# Side-chain recognition between a minibinder and an SIS domain-containing protein

The target was an SIS domain-containing protein from a Thermoplasmatota archaeon.

Target sequence: MLVDSVEHILDSIEYSFENLNCESIEETVEILTASNNIFVYGSGRSGLVGRTFAMRLMQLGLDSFFIGETITPAVKPGNCVFFVSKTGETQTAIQAAEIVKSRVNESNIIVLTASPESTLAGLGDVVIFLEGFGSEKNKKLAPLGTLFEDTAMIFLDGLIAVLMDELGEYEEDMKVRHPILI

Starting binder: GDEERAAEVEALAADGDLSEDDAQYLQSLAHYFGERADDDEDDKDALYYFSRALMAVFDYYQELAKNQ

Folding the sequences together gives this model.
Amino acid sequence: MLVDSVEHILDSIEYSFENLNCESIEETVEILTASNNIFVYGSGRSGLVGRTFAMRLMQLGLDSFFIGETITPAVKPGNCVFFVSKTGETQTAIQAAEIVKSRVNESNIIVLTASPESTLAGLGDVVIFLEGFGSEKNKKLAPLGTLFEDTAMIFLDGLIAVLMDELGEYEEDMKVRHPILI
Amino acid sequence: GDEERAAEVEALAADGDLSEDDAQYLQSLAHYFGERADDDEDDKDALYYFSRALMAVFDYYQELAKNQ
């Protein structure tokens, strides 16, 4: 059972990565490296994935914040707001995105989702589509959003490696910024 | 409980002159109602208070930035 579940999850991740859209990833890297502040949001386990991403961004020397849990600076034009939502129908994420769009001219909204036709994706300037999570058989080996969340986690760690290269930041540089309390 | 937290959201969101302590408390209320709304998508009151609180916190920090 354990090995079967792990293999199922890994197969799903591999499938998703074989189908990635390079242009959306390139746009994402450009936005993230050009943004003064990066605001991250997600709910439940997608929110936990988002928090790990925000931590790595901070370690890279990018000013990153998780909406609703930390004291955040104002969102300004040219800032990035990055959402993680499997369904793209997470109501709190949609409300947060709409608040940003109503209050900030020219923000860059990025949506990491399995649902490119969703409400949240429609609010995004860039949509990163992770594909391959529609099988009903998966519930016994990976319940709920597990396949998406694990794929998103590994995707975002890979994106951090791309950002390390783009920024000239390596493990020793990031280690200096590692929070002492974690 | 929830009725008291909801009343505090309305009172703080209606206040155009929040302190930083009020904004931080309001942010904690947004988190509380956001978790409730995520746990029960039929709880439209929780979603409303999440949105109300988050908008007020957002507006506080936007206004603070204008004065820097």

All structures and binding outcomes described here were computed, and none was measured.

## 1. Position 27

The first mutation was Q to N at position 27, in the binder's second helix, where glutamine had rested on target G68 and hydrogen-bonded to the T70 backbone. It was predicted to help binding, and the mutant became the template for further mutations. N27 kept the G68 contact without the hydrogen bond, and binder H31 also reached G68. The shorter amide may have let the helix settle against this loop.

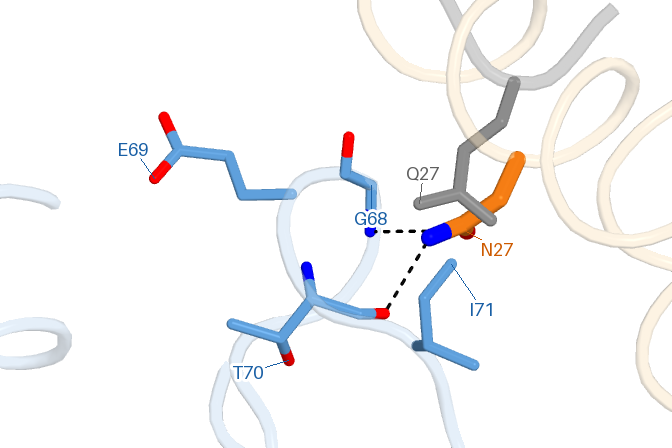
Q to N at position 27 beside target G68, E69, T70 and I71, with the old side chain gray, the new one orange and target residues blue. Here and below, any dashes link polar atoms that lie close in one sampled model; the text counts only contacts that most of the models share.

## 2. Positions 50 and 62

This mutant combined F to Y at position 50 with Q to E at position 62, both in the third helix. F50 had packed against target T92 and Q95, and Q62 had hydrogen-bonded to the R103 backbone. If tested, it was expected to come out behind the template. Y50 gained a hydrogen bond to the T92 backbone, but E62 only grazed the target. Glutamate cannot donate a hydrogen bond as glutamine does, which may have contributed.

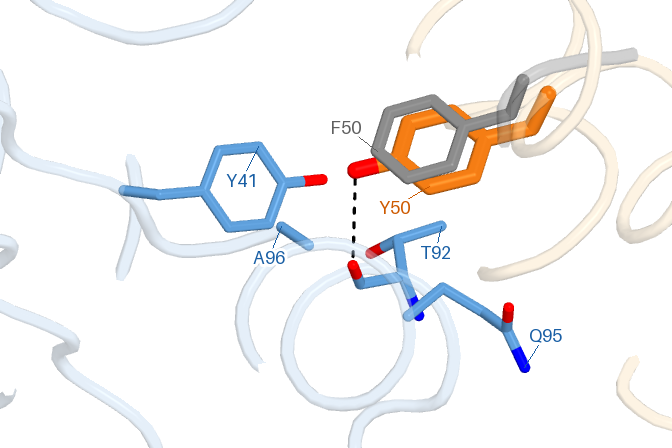
F to Y at position 50, with target Y41, T92, Q95 and A96.

## 3. Position 24

Q to H at position 24 replaced a second-helix residue that had just brushed target I71. The mutation was expected to weaken the complex. H24 packed on I71, and binder Y61 traded target P73 for I71. These contacts did not explain the loss.

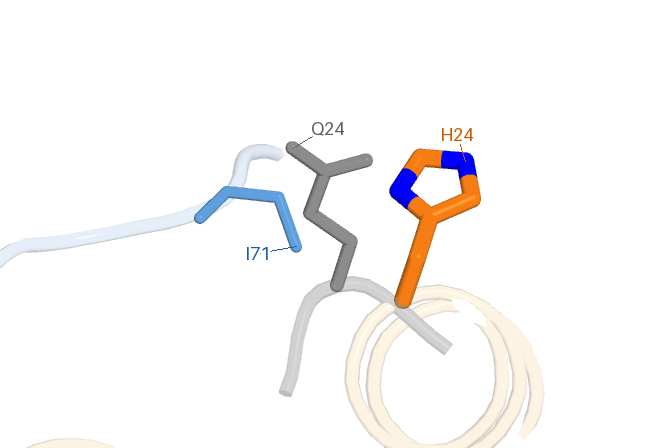
Q to H at position 24, with target I71.

## 4. Positions 24, 50 and 68

The mutations were Q to E at position 24, F to N at position 50 and Q to K at position 68. Q24 had skimmed target I71, F50 had lain against T92 and Q95, and the terminal Q68 had lacked a steady partner. In this mutant, the predicted interaction was strongly disfavoured. No reliable pose emerged, leaving the individual effects unresolved.

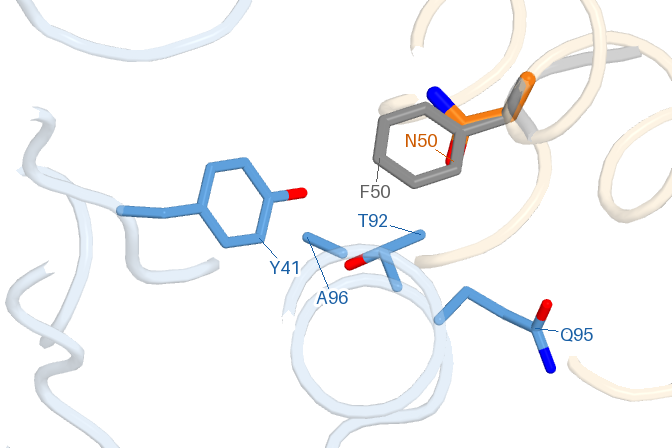
F to N at position 50, laid onto the earlier design's pose, with target Y41, T92, Q95 and A96.

## 5. Positions 38, 58 and 62

This mutant carried D to N at position 38, F to I at position 58 and Q to M at position 62. D38, in the second helix, had hydrogen-bonded to target S43 and T92. F58 had packed on F39, V100 and V104, and Q62 had bonded to the R103 backbone. Together the mutations gave a predicted improvement in binding, and all entered the template.

N38 hydrogen-bonded to target Y41 and T92 while resting on S43. I58 made only light contact, but M62 packed on V75 and V104. A neutral amide among hydroxyl groups and a methionine against valines were both plausible sources of the gain.

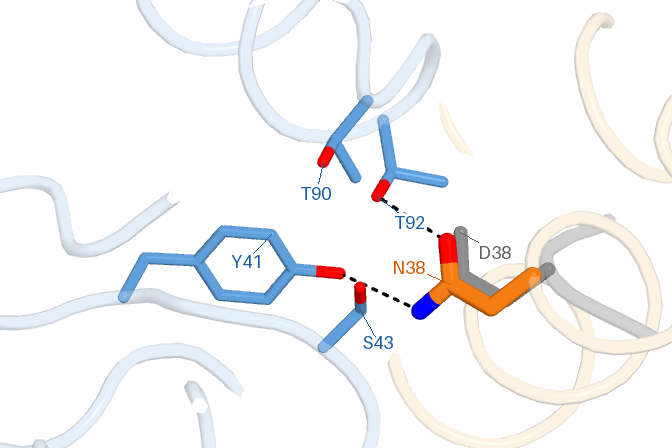
D to N at position 38, with target Y41, S43, T90 and T92.

## 6. Positions 61 and 62

Y to M at position 61 accompanied M to D at position 62. Y61 had covered the target loop from T72 to V75, and M62 had touched V75 and V104. This binder was predicted to bind less avidly than the template. M61 still lay along the loop, whereas D62 merely grazed A74. A short, charged side chain was probably a poor partner for the valines.

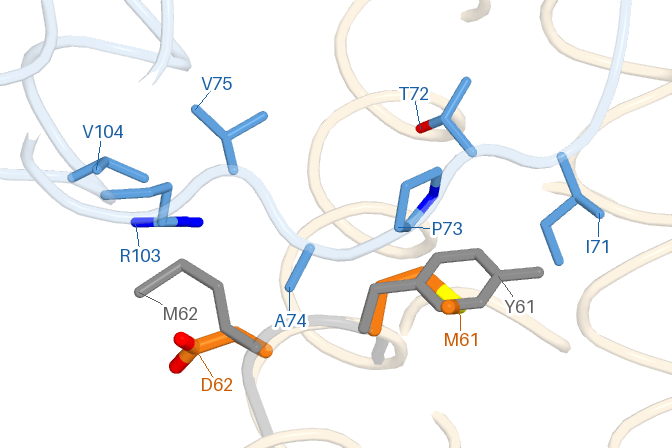
Y to M at position 61 and M to D at position 62, with target I71 to V75, R103 and V104.

## 7. Positions 27 and 34

Next came N to D at position 27 and G to E at position 34. N27 had lightly touched target G68 to T70, and G34 had skimmed T92. The pair was predicted to hurt binding severely. E34 hydrogen-bonded to target Y41, while binder N38 lost its own bond there, and D27 lay near target E69. Competition for Y41 and repulsion between carboxylates were both possible causes.

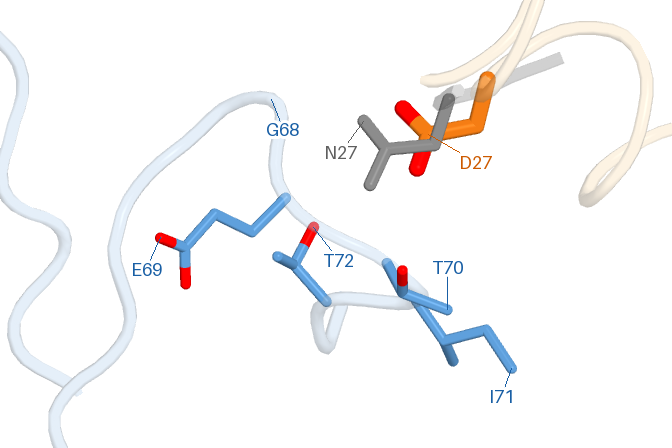
N to D at position 27, with target G68, E69, T70, I71 and T72.

## 8. Position 38

N to D at position 38 restored the original residue where asparagine had bonded to target Y41 and T92. In a test, this mutant would be expected to trail the template. D38 bonded to S43 and T92 but not Y41. The site appeared to prefer the amide, perhaps because a carboxylate costs more to strip of water.

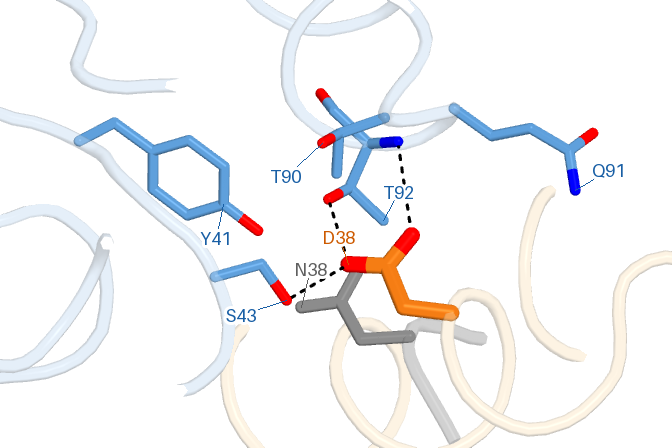
N to D at position 38, with target Y41, S43, T90, Q91 and T92.

## 9. Position 20

E to K at position 20 reversed the charge of a second-helix residue that had only brushed target I71. A weaker complex was expected. K20 found no steady partner, and so small a change in contacts offered no clear explanation.

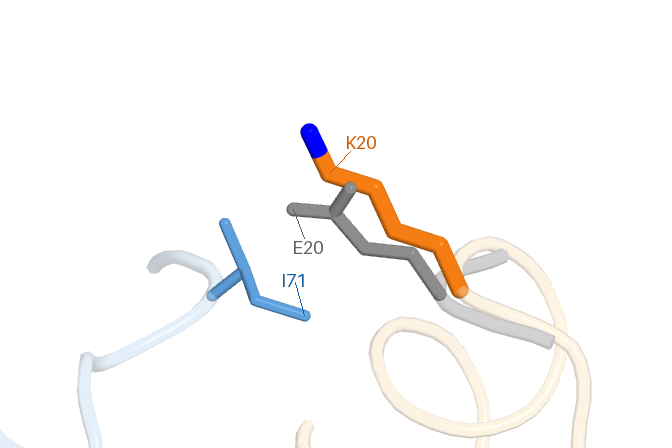
E to K at position 20, with target I71.

## 10. Position 50

F to N at position 50, this time alone, removed the ring that had packed on target T92 and Q95. The modelled interaction was strongly disfavoured, and the binder could not be placed with confidence. A small polar group presumably could not replace the ring's broad nonpolar surface. This mutation might by itself have accounted for the result with mutant 4.

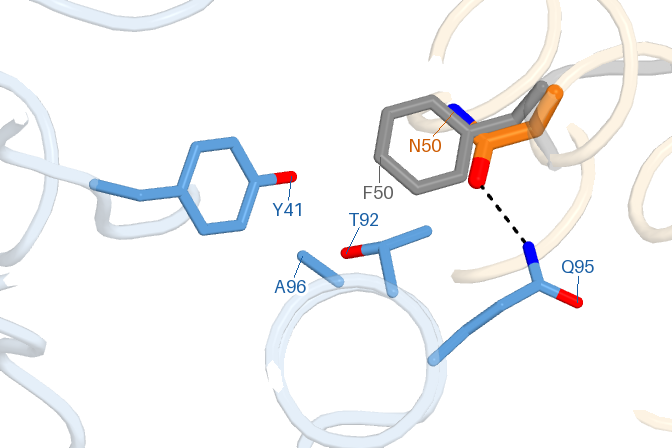
F to N at position 50, with target Y41, T92, Q95 and A96.

## 11. Positions 24 and 47

Q to S at position 24 was paired with L to T at position 47. Q24 had by now packed on target I71, and L47, in the third helix, on Q91, T92 and Q95. The predicted result was a large loss of binding. S24 still met I71, but T47 hardly reached Q91 and Q95, and binder N38 lost its bond to target Y41. Threonine was probably too short to fill leucine's place.

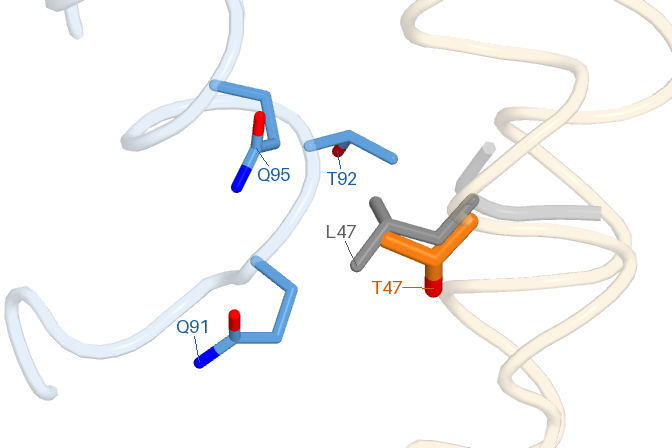
L to T at position 47, with target Q91, T92 and Q95.

## 12. Positions 20, 38 and 47

This mutant joined E to K at position 20, N to Q at position 38 and L to K at position 47. E20 had grazed target I71, N38 had bonded to Y41 and T92, and L47 had packed on Q91, T92 and Q95. It was predicted to bind far less avidly than the template, and it yielded no dependable pose. A longer amide and a charge in leucine's place may both have disturbed the fit around T92.

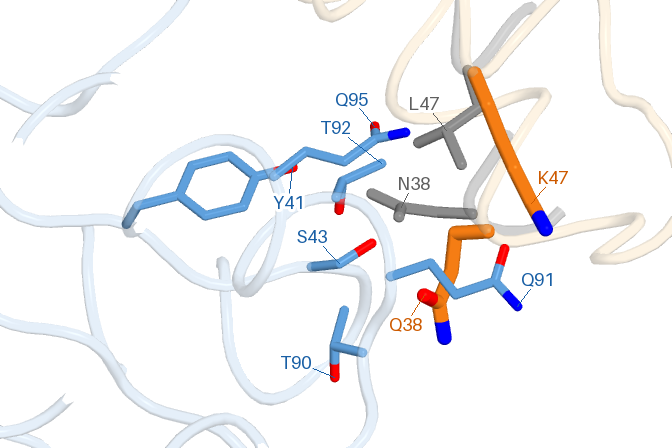
N to Q at position 38 and L to K at position 47, with target Y41, S43, T90, Q91, T92 and Q95.

## 13. Positions 55 and 61

M to E at position 55 came with Y to G at position 61. M55 had packed on target I99 and R103, and Y61 on T72 to V75. The pair was predicted to help binding, and both mutations entered the template.

E55 retained the packing and added a salt bridge to target R103. G61 formed a main-chain hydrogen bond with target V75, while binder Y60 and L64 reached target T72 and A74, respectively. Removing the ring may have let the backbones approach, although its effect could not be separated from that of the salt bridge.

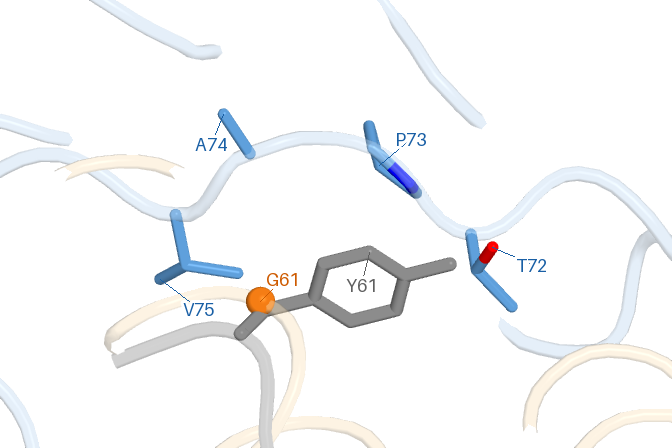
Y to G at position 61, with target T72, P73, A74 and V75.

## 14. Positions 2, 38 and 60

The mutations were D to V at position 2, N to D at position 38 and Y to W at position 60. D2, in the first helix, had lacked steady target contact, N38 had bonded to target Y41 and T92, and Y60 had rested on T72. If tested, the mutant was expected to fall far behind the template. D38 kept the hydrogen bonds, but W60 scarcely touched T72, and binder G61 and M62 both lost target V75. The larger ring may have pushed the helix off the loop.

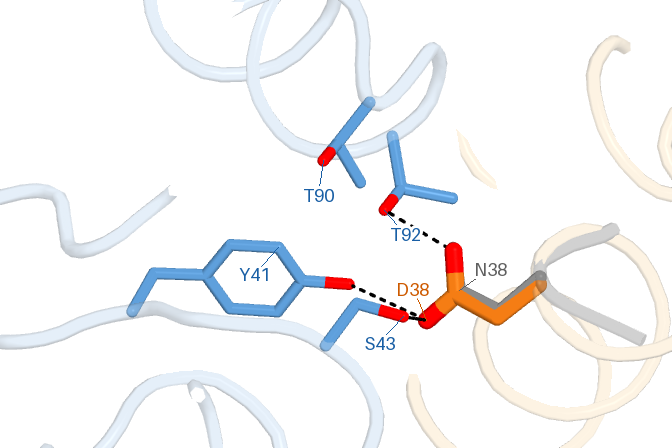
N to D at position 38, with target Y41, S43, T90 and T92.

## 15. Positions 38 and 60

N to D at position 38 and Y to W at position 60 were then made with D2 intact, again replacing partners of target Y41, T92 and T72. They were expected to weaken the complex greatly. W60 had no steady contact, and binder G61, M62 and L64 lost their hold on target V75 and A74. The mutation at position 2 was thus unnecessary for a large predicted loss.

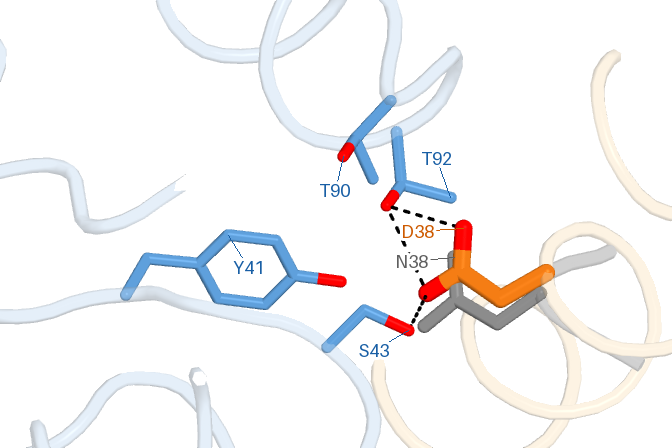
N to D at position 38, with target Y41, S43, T90 and T92.

## 16. Positions 11, 38 and 52

A to R at position 11 and R to K at position 52 accompanied N to D at position 38. Only N38 had held the target steadily, at Y41, S43 and T92. In this mutant, the predicted interaction was essentially unaffected. D38 bonded to S43 and T92, while R11 and K52 found no steady partner. Aspartate's cost evidently depended on its context, which suggested that W60 had driven much of the loss in mutants 14 and 15.

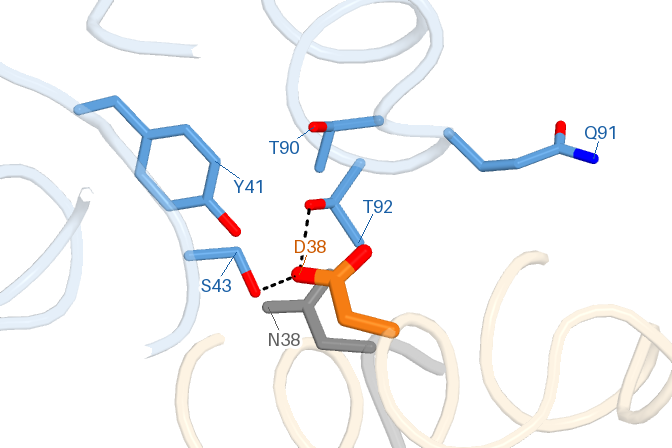
N to D at position 38, with target Y41, S43, T90, Q91 and T92.

## 17. Positions 50 and 55

F to L at position 50 was combined with E to F at position 55. F50 had packed on target T92, and E55 had lain on I99 and paired with R103. The predicted result was a large loss of binding, with no trustworthy pose. Shrinking the side chain at position 50, giving up the salt bridge, or both could have been responsible.

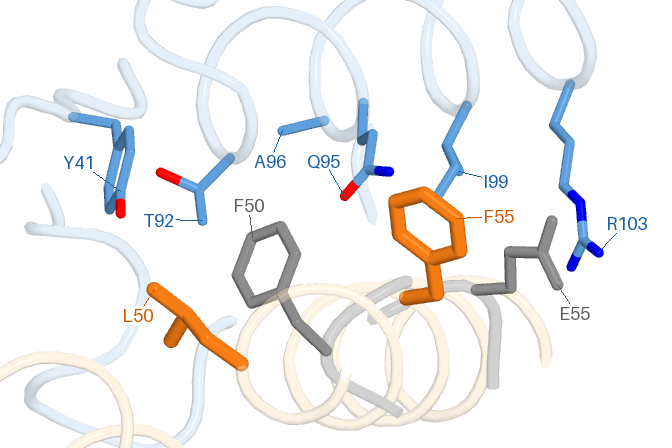
E to F at position 55 and F to L at position 50, with target Y41, T92, Q95, A96, I99 and R103.

## What the target favoured

Mutant 13 was the best design overall, with a confidently modelled interface and far better predicted binding than the starting binder. It carried N27, N38, E55, I58, G61 and M62.

Final binder: GDEERAAEVEALAADGDLSEDDAQYLNSLAHYFGERANDDEDDKDALYYFSRALEAVIDYGMELAKNQ

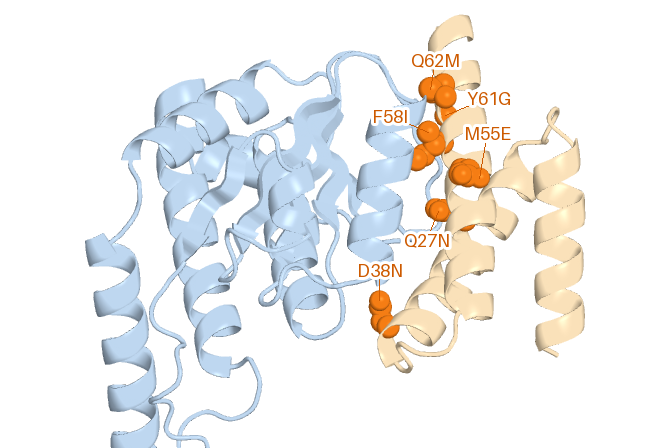
The final complex, with the target pale blue, the binder pale orange and side chains that differ from the start as orange spheres.

The predictions favoured nonpolar side chains along the target helix running from Q91 to R103: binder L47, F50 and L54, with S51 hydrogen-bonding to target Q95. At the far end, acidic binder residues E55 and D59 paired with target R103, and binder M62 covered target V75 and V104.

Short, neutral amides were preferred at binder position 38, beside target Y41 and T92, and at position 27, which finally bonded to the backbone of target E69 and I71. The target loop from T72 to V75 suited a close approach by binder G61, flanked by Y60 and L64.

The predictions argued most directly against a small polar residue at binder position 50, and also against H24, K20 and, in most settings, D38. Evidence from combined mutations further discouraged threonine or lysine at 47, tryptophan at 60 and acidic residues at 27, 34 or 62.